Shaping a nanobody against yeast Sm D3

The surface this nanobody covers on the Sm domain of Saccharomyces cerevisiae small nuclear ribonucleoprotein Sm D3 brings together a helix near the start of the chain, strand residues and the domain's tail.

Target sequence: IPVKLLNEAQGHIVSLELTTGATYRGKLVESEDSMNVQLRDVIATEPQGAVTHMDQIFVRGSQIKFIVVPDLL

Starting nanobody: QVQLVESGGGVVQPGRSLRLSCAASGFTSVLGPEGWYRQAPGKQRELVASINILNGDTYYADSVKGRFTISRDNSKNTMYLQMNSLKPEDTAVYYCAKKSLDGSGKPKEVWGQGTQVTVSS

Here is the predicted structure of the unmutated complex.
């Protein structure tokens, strides 16, 4: 169910919190079986509050503390 | 809103096994750590085991390491705690928990009602 729910979130804006405390908010383009994810049009917020923008980012599943997905209903 | 229902508790003799189940219903927008906690009479609630559903990482309290196993059946949205070699000090109400969002958008724990596990001769 978690893999299916994440796959259903493709094309939607999601937020990731990493084990470092950094957050990435962007459009979910792909999720892999290993739970690695790729986001596009990303707003990255560092633990200290610095904000940067990226066209694309690839995040390993092991670095993800949790993901916030939209209410898909 | 997500709702959690624990089952599988009971009264058993030391050395025996129990398997707890935590069935989740409803929707949560947070995918991440889920866990089992326990609270013995007169003590604070403590984390027993957790699993991160995104990557499979697990954690166990030292007091249960090697005896308890957390697992998940993603197709049934159900989390399990296999408890082997039970001891009297494992006696407690066991709760499952997972994160959901609070009204400010921050992750907050959602708890089940608890299931009693009693280990006595």
């Amino acid at each position: 169910i978690p893999v299916k729910l994440l796959n259903e979130a493709q094309g939607h804006i999601v937020s990731l919190e990493l084990t470092t405390g950094a957050t990435y908010r962007g459009k979910l383009v792909e999720s892999e079986d290993s739970m690695n994810v790729q986001l596009r049009d990303v707003i990255a917020t560092e633990p200290q509050g610095a904000v940067t923008h990226m066209d694309q980012i690839f995040v390993r599943g092991s670095q993800i503390k949790f993901i916030v997905v939209p209410d898909l209903l | 809103q997500v709702q959690l229902v624990e089952s599988g508790g009971g009264v058993v003799q030391p050395g025996r096994s129990l398997r707890l189940s935590c069935a989740a219903s409803g929707f949560t927008s947070v995918l991440g750590p889920e866990g089992w906690y326990r609270q013995a009479p007169g003590k604070q609630r403590e984390l027993v085991a957790s699993i991160n559903i995104l990557n499979g990482d697990t954690y166990y309290a030292d007091s249960v390491k090697g005896r308890f196993t957390i697992s998940r059946d993603n197709s049934k949205n159900t989390m399990y705690l296999q408890m082997n070699s039970l001891k009297p000090e494992d006696t407690a109400v066991y709760y499952c928990a997972k994160k959901s969002l609070d009204g400010s958008g921050k992750p907050k724990e959602v708890w089940g009602q608890g299931t009693q596990v009693t280990v006595s001769s």

All structures and outcomes here are computed rather than measured, with binding judged from predicted complexes. Numbering runs sequentially along each chain, not by an antibody scheme. Each mutant is made from the current lead, initially the starting nanobody, which has no reliable placement on the target.

Problem: Is predicted binding better with leucine 31 to phenylalanine and glycine 32 to leucine in CDR1, the first binding loop?

Solution: No, worse. The placement remains uncertain, and neither substitution can be blamed alone.

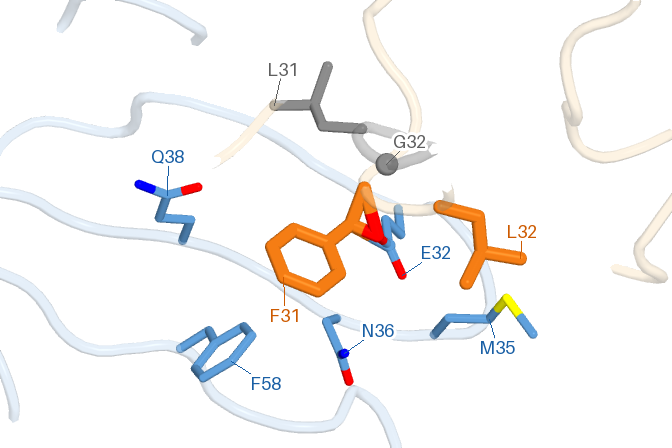
Leucine 31 to phenylalanine and glycine 32 to leucine, with the old binder overlaid on the new pose, old side chains gray, new ones orange, and target residues including Met35 and Phe58 blue. Throughout, dashed lines are the polar contacts of just the one model drawn; the text goes by what most predictions agree on, which may be fewer bonds.

Problem: Does leucine 31 to glutamine retain, exceed or fall short of the current lead's modelled binding?

Solution: It falls short. This position may prefer a nonpolar side chain, though there is no dependable pose to show why.

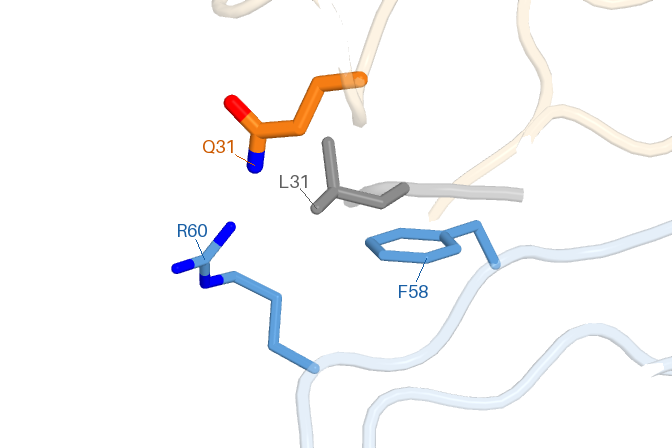
Leucine 31 to glutamine, with target Phe58 and Arg60 and the old binder overlaid.

Problem: Is glycine 32 to threonine better, worse or the same for predicted binding?

Solution: About the same. Adding a small polar side chain leaves the placement unresolved, and glycine stays.

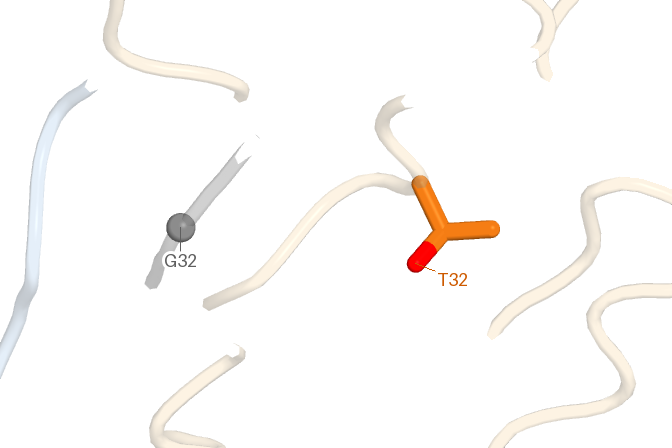
Glycine 32 to threonine, with the old binder overlaid and no target residue close enough to draw.

Problem: Does serine 29 to phenylalanine, also in CDR1, leave computed affinity intact?

Solution: No, it drops. The complex is still too uncertain for contacts to explain the loss.

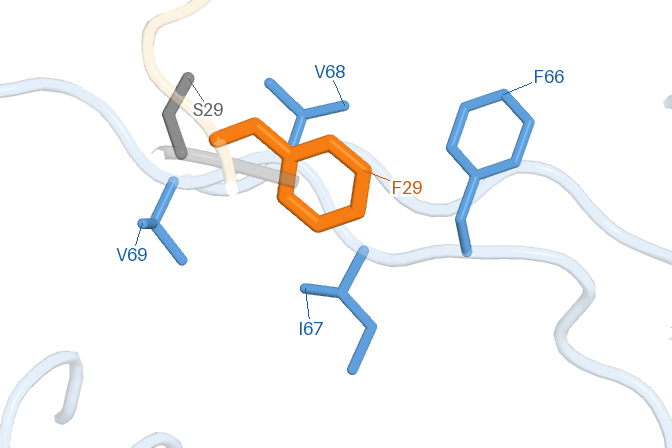
Serine 29 to phenylalanine, with target Phe66 through Val69.

Problem: Is leucine 54 to phenylalanine, in CDR2, expected to improve, impair or maintain binding?

Solution: It likely maintains it. Exchanging one hydrophobic side chain for another does not settle the pose, and leucine stays.

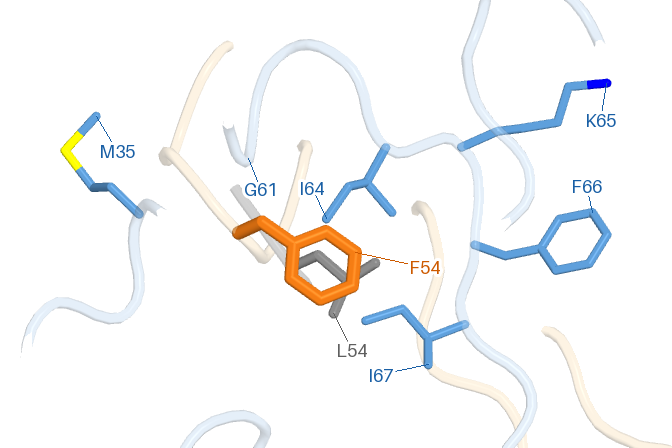
Leucine 54 to phenylalanine, with target Met35, Ile64 and Ile67.

Problem: Is the nanobody predicted to bind better with serine 29 to glycine?

Solution: Yes, better, and this becomes the current lead. A credible pose emerges, with a hydrogen bond between the backbones of binder Gly29 and target Val69. Glycine allows backbone angles that other residues resist, which may help the loop lie against the target.

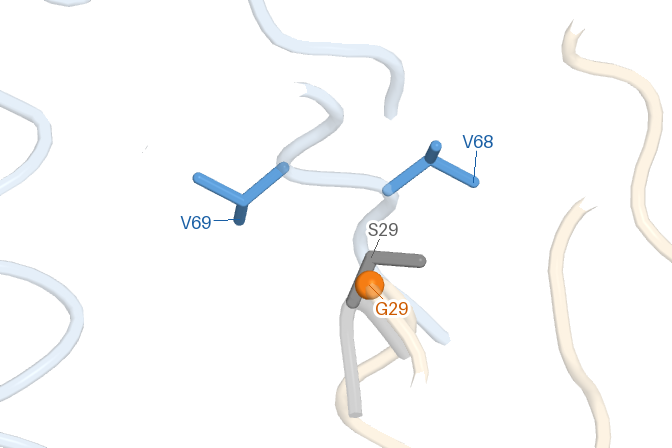
Serine 29 to glycine, with target Val68 and Val69.

Problem: Binder Leu31 rests on target Leu5 and shares a backbone hydrogen bond with target Ile67. Does leucine 31 to isoleucine retain, exceed or fall short of the current lead's predicted binding?

Solution: It exceeds it and is carried forward. Ile31 keeps the bond and reaches both Leu5 and Leu6 on the target helix. Isoleucine branches close to the backbone and favors extended conformations, which may suit pairing with the target strand.

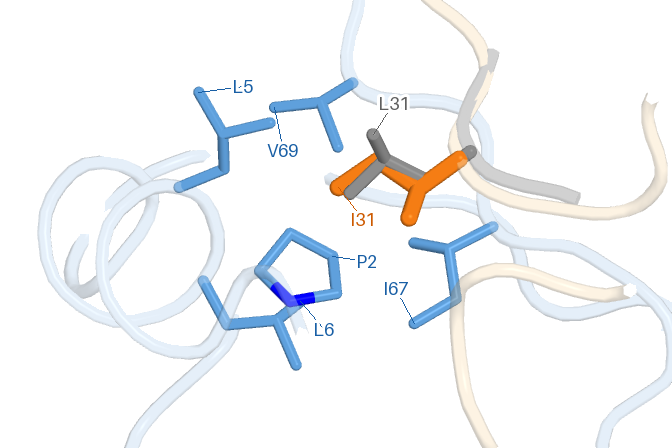
Leucine 31 to isoleucine, with target Leu5, Leu6 and Ile67.

Problem: Binder Gly29 bonds to the backbone of target Val69. Is glycine 29 to aspartate better, worse or the same for modelled binding?

Solution: Worse. The bond survives, but binder Phe27 trades target Leu72 for Asp71, while binder Ile31 and Pro33 gain target Pro2 and Lys65, respectively. A side chain here may push the loop into a poorer fit, consistent with serine and phenylalanine also trailing glycine.

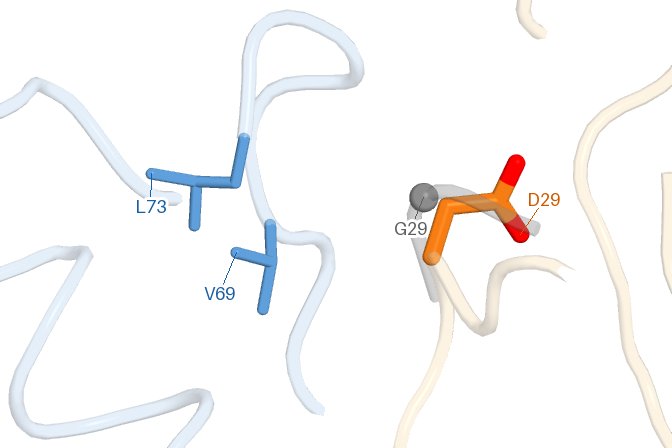
Glycine 29 to aspartate, with target Val69 and Leu73.

Problem: Ile53 in CDR2 only grazes target Pro2. Does isoleucine 53 to tyrosine leave predicted affinity intact?

Solution: No, it drops sharply. The nanobody loses its reliable placement. So faint an original contact does not explain this, though the larger ring may lack room.

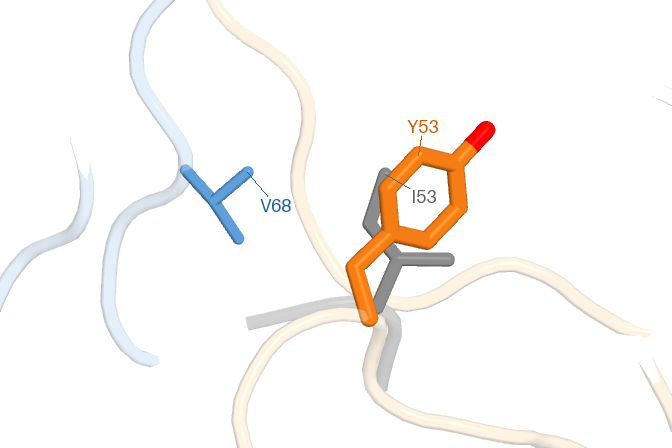
Isoleucine 53 to tyrosine, with target Val68 and the old binder overlaid.

Problem: Binder Gly32 brushes target Lys65 and Phe66, and Pro107 in CDR3 leans on that same Phe66. Should glycine 32 to phenylalanine with proline 107 to valine improve, impair or maintain computed binding?

Solution: The pair likely impairs it. The pose becomes uncertain. Crowding at position 32 is plausible, but this mutant cannot separate the substitutions.

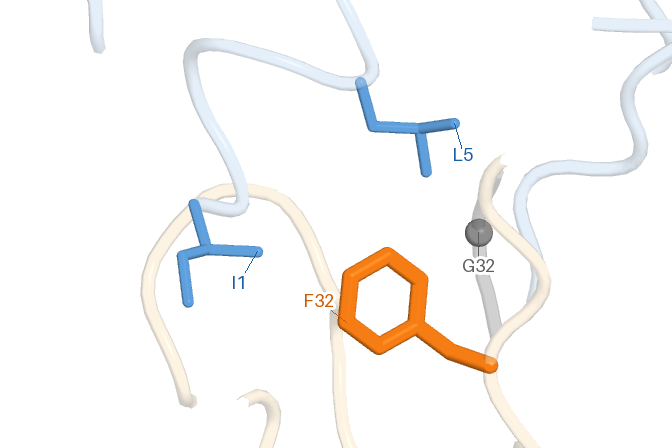
Glycine 32 to phenylalanine, with target Ile1 and Leu5 and the old binder overlaid.

Problem: Phe27 in CDR1 sits against target Leu5, Leu72 and Leu73, and binder Ile31 against target Leu5 and Leu6. Is predicted binding better with phenylalanine 27 to glutamate and isoleucine 31 to phenylalanine?

Solution: No, worse. Glu27 only skims target Leu5 and Leu73, while Phe31 keeps the backbone bond and meets target Pro2, Leu5 and Val69. A charge probably suits the leucine cluster poorly, although either substitution could contribute.

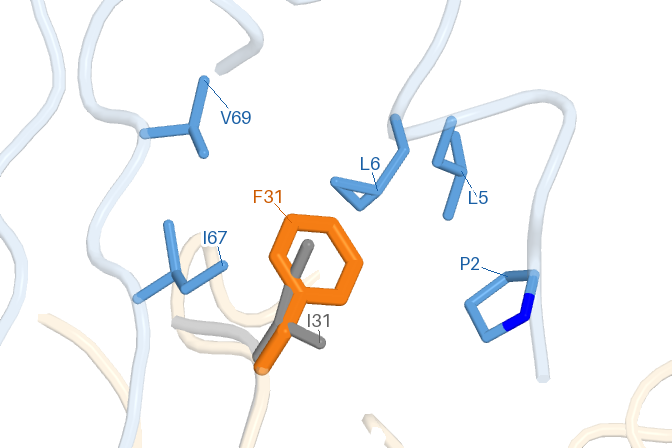
Isoleucine 31 to phenylalanine, with target Pro2, Leu5 and Val69.

Problem: Binder Leu54 nestles against target Ile64 and Ile67. Does leucine 54 to asparagine retain, exceed or fall short of the current lead's modelled binding?

Solution: It falls far short, and no trustworthy pose remains. The two isoleucines probably need a hydrophobic partner, which also fits the earlier tolerance of phenylalanine.

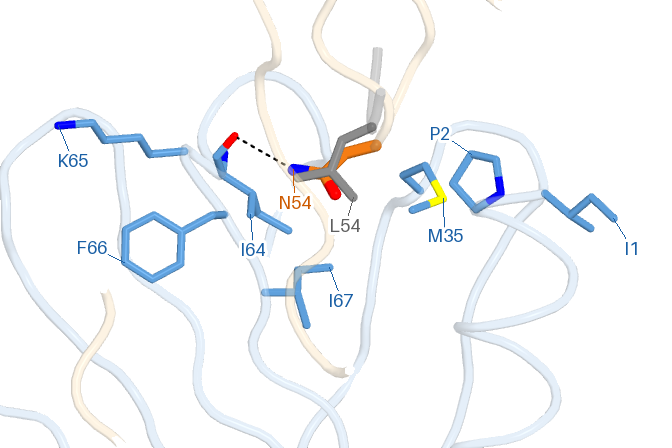
Leucine 54 to asparagine, with target Met35, Ile64 and Ile67.

Problem: Binder Phe27 covers the target's leucine cluster, and binder Gly32 lightly meets target Lys65 and Phe66. Is phenylalanine 27 to glutamine with glycine 32 to tryptophan better, worse or the same for predicted binding?

Solution: Worse. The nanobody sits differently, and neither new residue holds a consistent target contact. Lost hydrophobic packing, added bulk or both may be responsible.

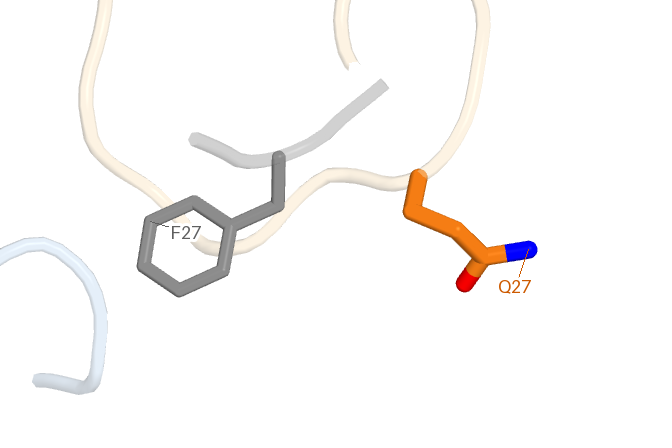
Phenylalanine 27 to glutamine, with the old binder overlaid and no target residue close enough to draw.

Problem: Thr28 in CDR1 just reaches target Leu73. Does threonine 28 to serine leave computed affinity intact?

Solution: Computed affinity actually increases, and serine joins the current lead. Ser28 lacks threonine's methyl group but makes the same glancing touch, so contacts do not explain the gain.

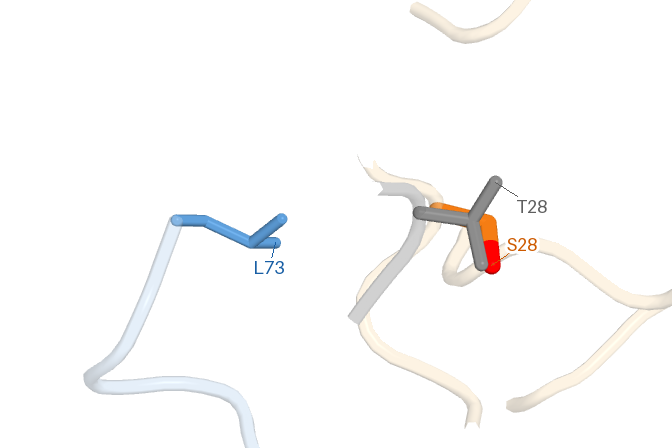
Threonine 28 to serine, with target Leu73.

Problem: In CDR3, Ser100 has no persistent target contact, while Pro107 lies on target Phe66. Is serine 100 to alanine with proline 107 to valine expected to improve, impair or maintain binding?

Solution: It likely improves it slightly, and both substitutions are kept. Ala100 still has no regular partner, and Val107 meets the same target ring. Replacing rigid proline may relax the loop, but this pair alone cannot assign credit.

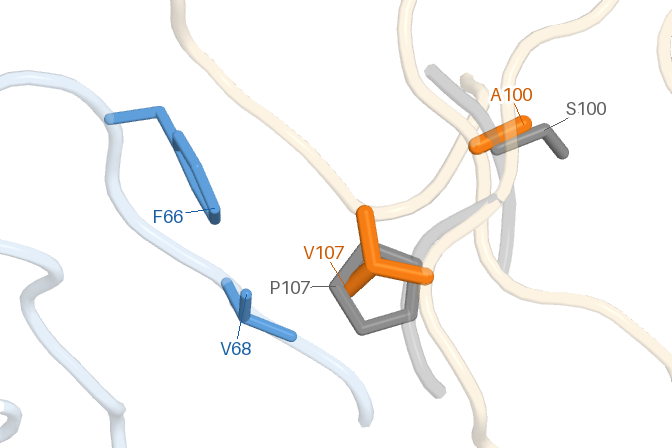
Proline 107 to valine and serine 100 to alanine, with target Phe66 and Val68.

Problem: Binder Ile31 now contacts target Leu5, Leu6 and Val69. Is predicted binding better with isoleucine 31 to leucine?

Solution: No, about the same, so isoleucine stays. Leu31 keeps the backbone bond and touches target Pro2 and Leu6. Binder Pro33 gains target Lys65, and binder Ile53 and Asn74 gain target Pro2. These contacts may compensate, suggesting that isoleucine's earlier advantage depends on its surroundings.

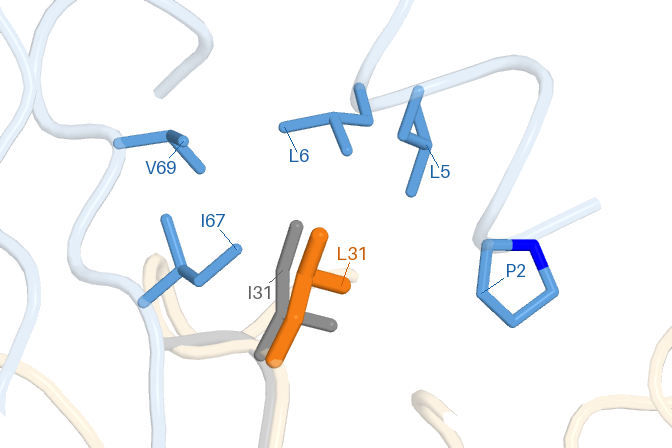
Isoleucine 31 to leucine, with target Pro2, Leu6 and Ile67.

Problem: Binder Ile31 spans target Leu5, Leu6 and Val69, and binder Val107 rests on target Phe66. Does isoleucine 31 to leucine with valine 107 to proline retain, exceed or fall short of the current lead's modelled binding?

Solution: It falls short. Leu31 keeps the backbone bond and touches target Leu5 and Val69, Pro107 meets target Phe66, and binder Asn74 gains target Ile1. However, binder Asn52 loses its hydrogen bond to target Lys65, and binder Leu54 and Leu101 lose target Ile64 and Leu73, respectively. Since leucine alone is neutral, proline is the likely liability here, perhaps by shifting how the loops sit.

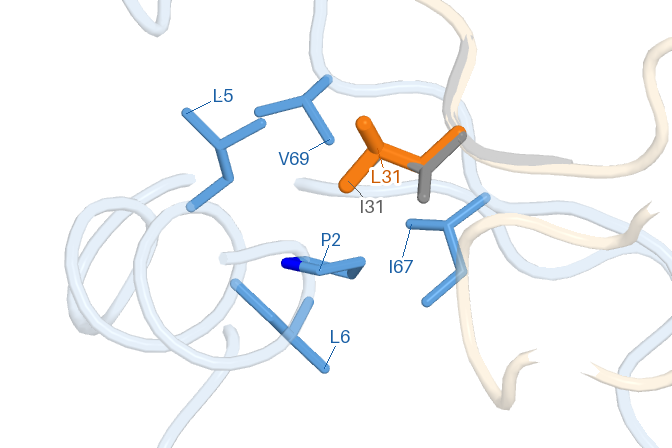
Isoleucine 31 to leucine, with target Leu5, Ile67 and Val69.

The best design carries threonine 28 to serine, serine 29 to glycine, leucine 31 to isoleucine, serine 100 to alanine and proline 107 to valine. Its predicted binding is far better than the starting nanobody's, with moderate confidence in the interface.

Final sequence: QVQLVESGGGVVQPGRSLRLSCAASGFSGVIGPEGWYRQAPGKQRELVASINILNGDTYYADSVKGRFTISRDNSKNTMYLQMNSLKPEDTAVYYCAKKALDGSGKVKEVWGQGTQVTVSS

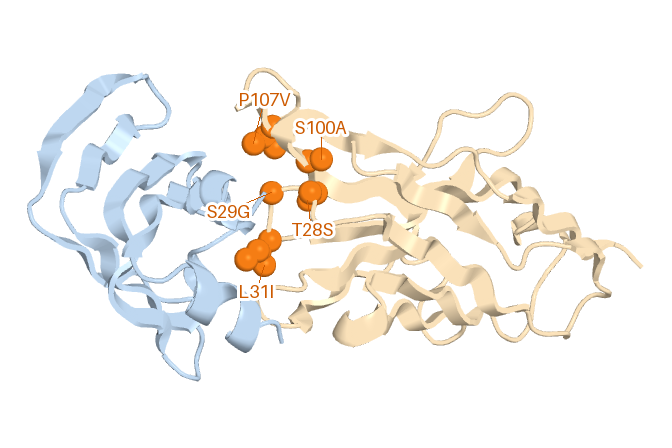
The final complex, with the target pale blue, the binder pale orange and side chains that differ from the start as orange spheres.

The predictions favor backbone hydrogen bonds surrounded by hydrophobic packing. Binder Gly29, Ile31 and Asn52 bond to the target backbone at Val69, Ile67 and Lys65, respectively. Binder Phe27 covers target Leu5, Leu72 and Leu73, while binder Leu54 covers target Met35, Ile64 and Ile67. Binder Val30, Lys99 and Val107 gather around target Phe66, and binder Leu101 lies on target Val68, Pro70 and Leu73, although positions 30, 52, 99 and 101 are never varied.

On the binder, the favored choices are serine at 28, glycine at 29, isoleucine or, in some settings, leucine at 31, a hydrophobic residue at 54, and probably valine at 107. The predictions argue most strongly against tyrosine at 53 and asparagine at 54. More tentatively, because the evidence comes from paired substitutions, they favor keeping position 32 small and avoiding polar replacements for the ring at 27.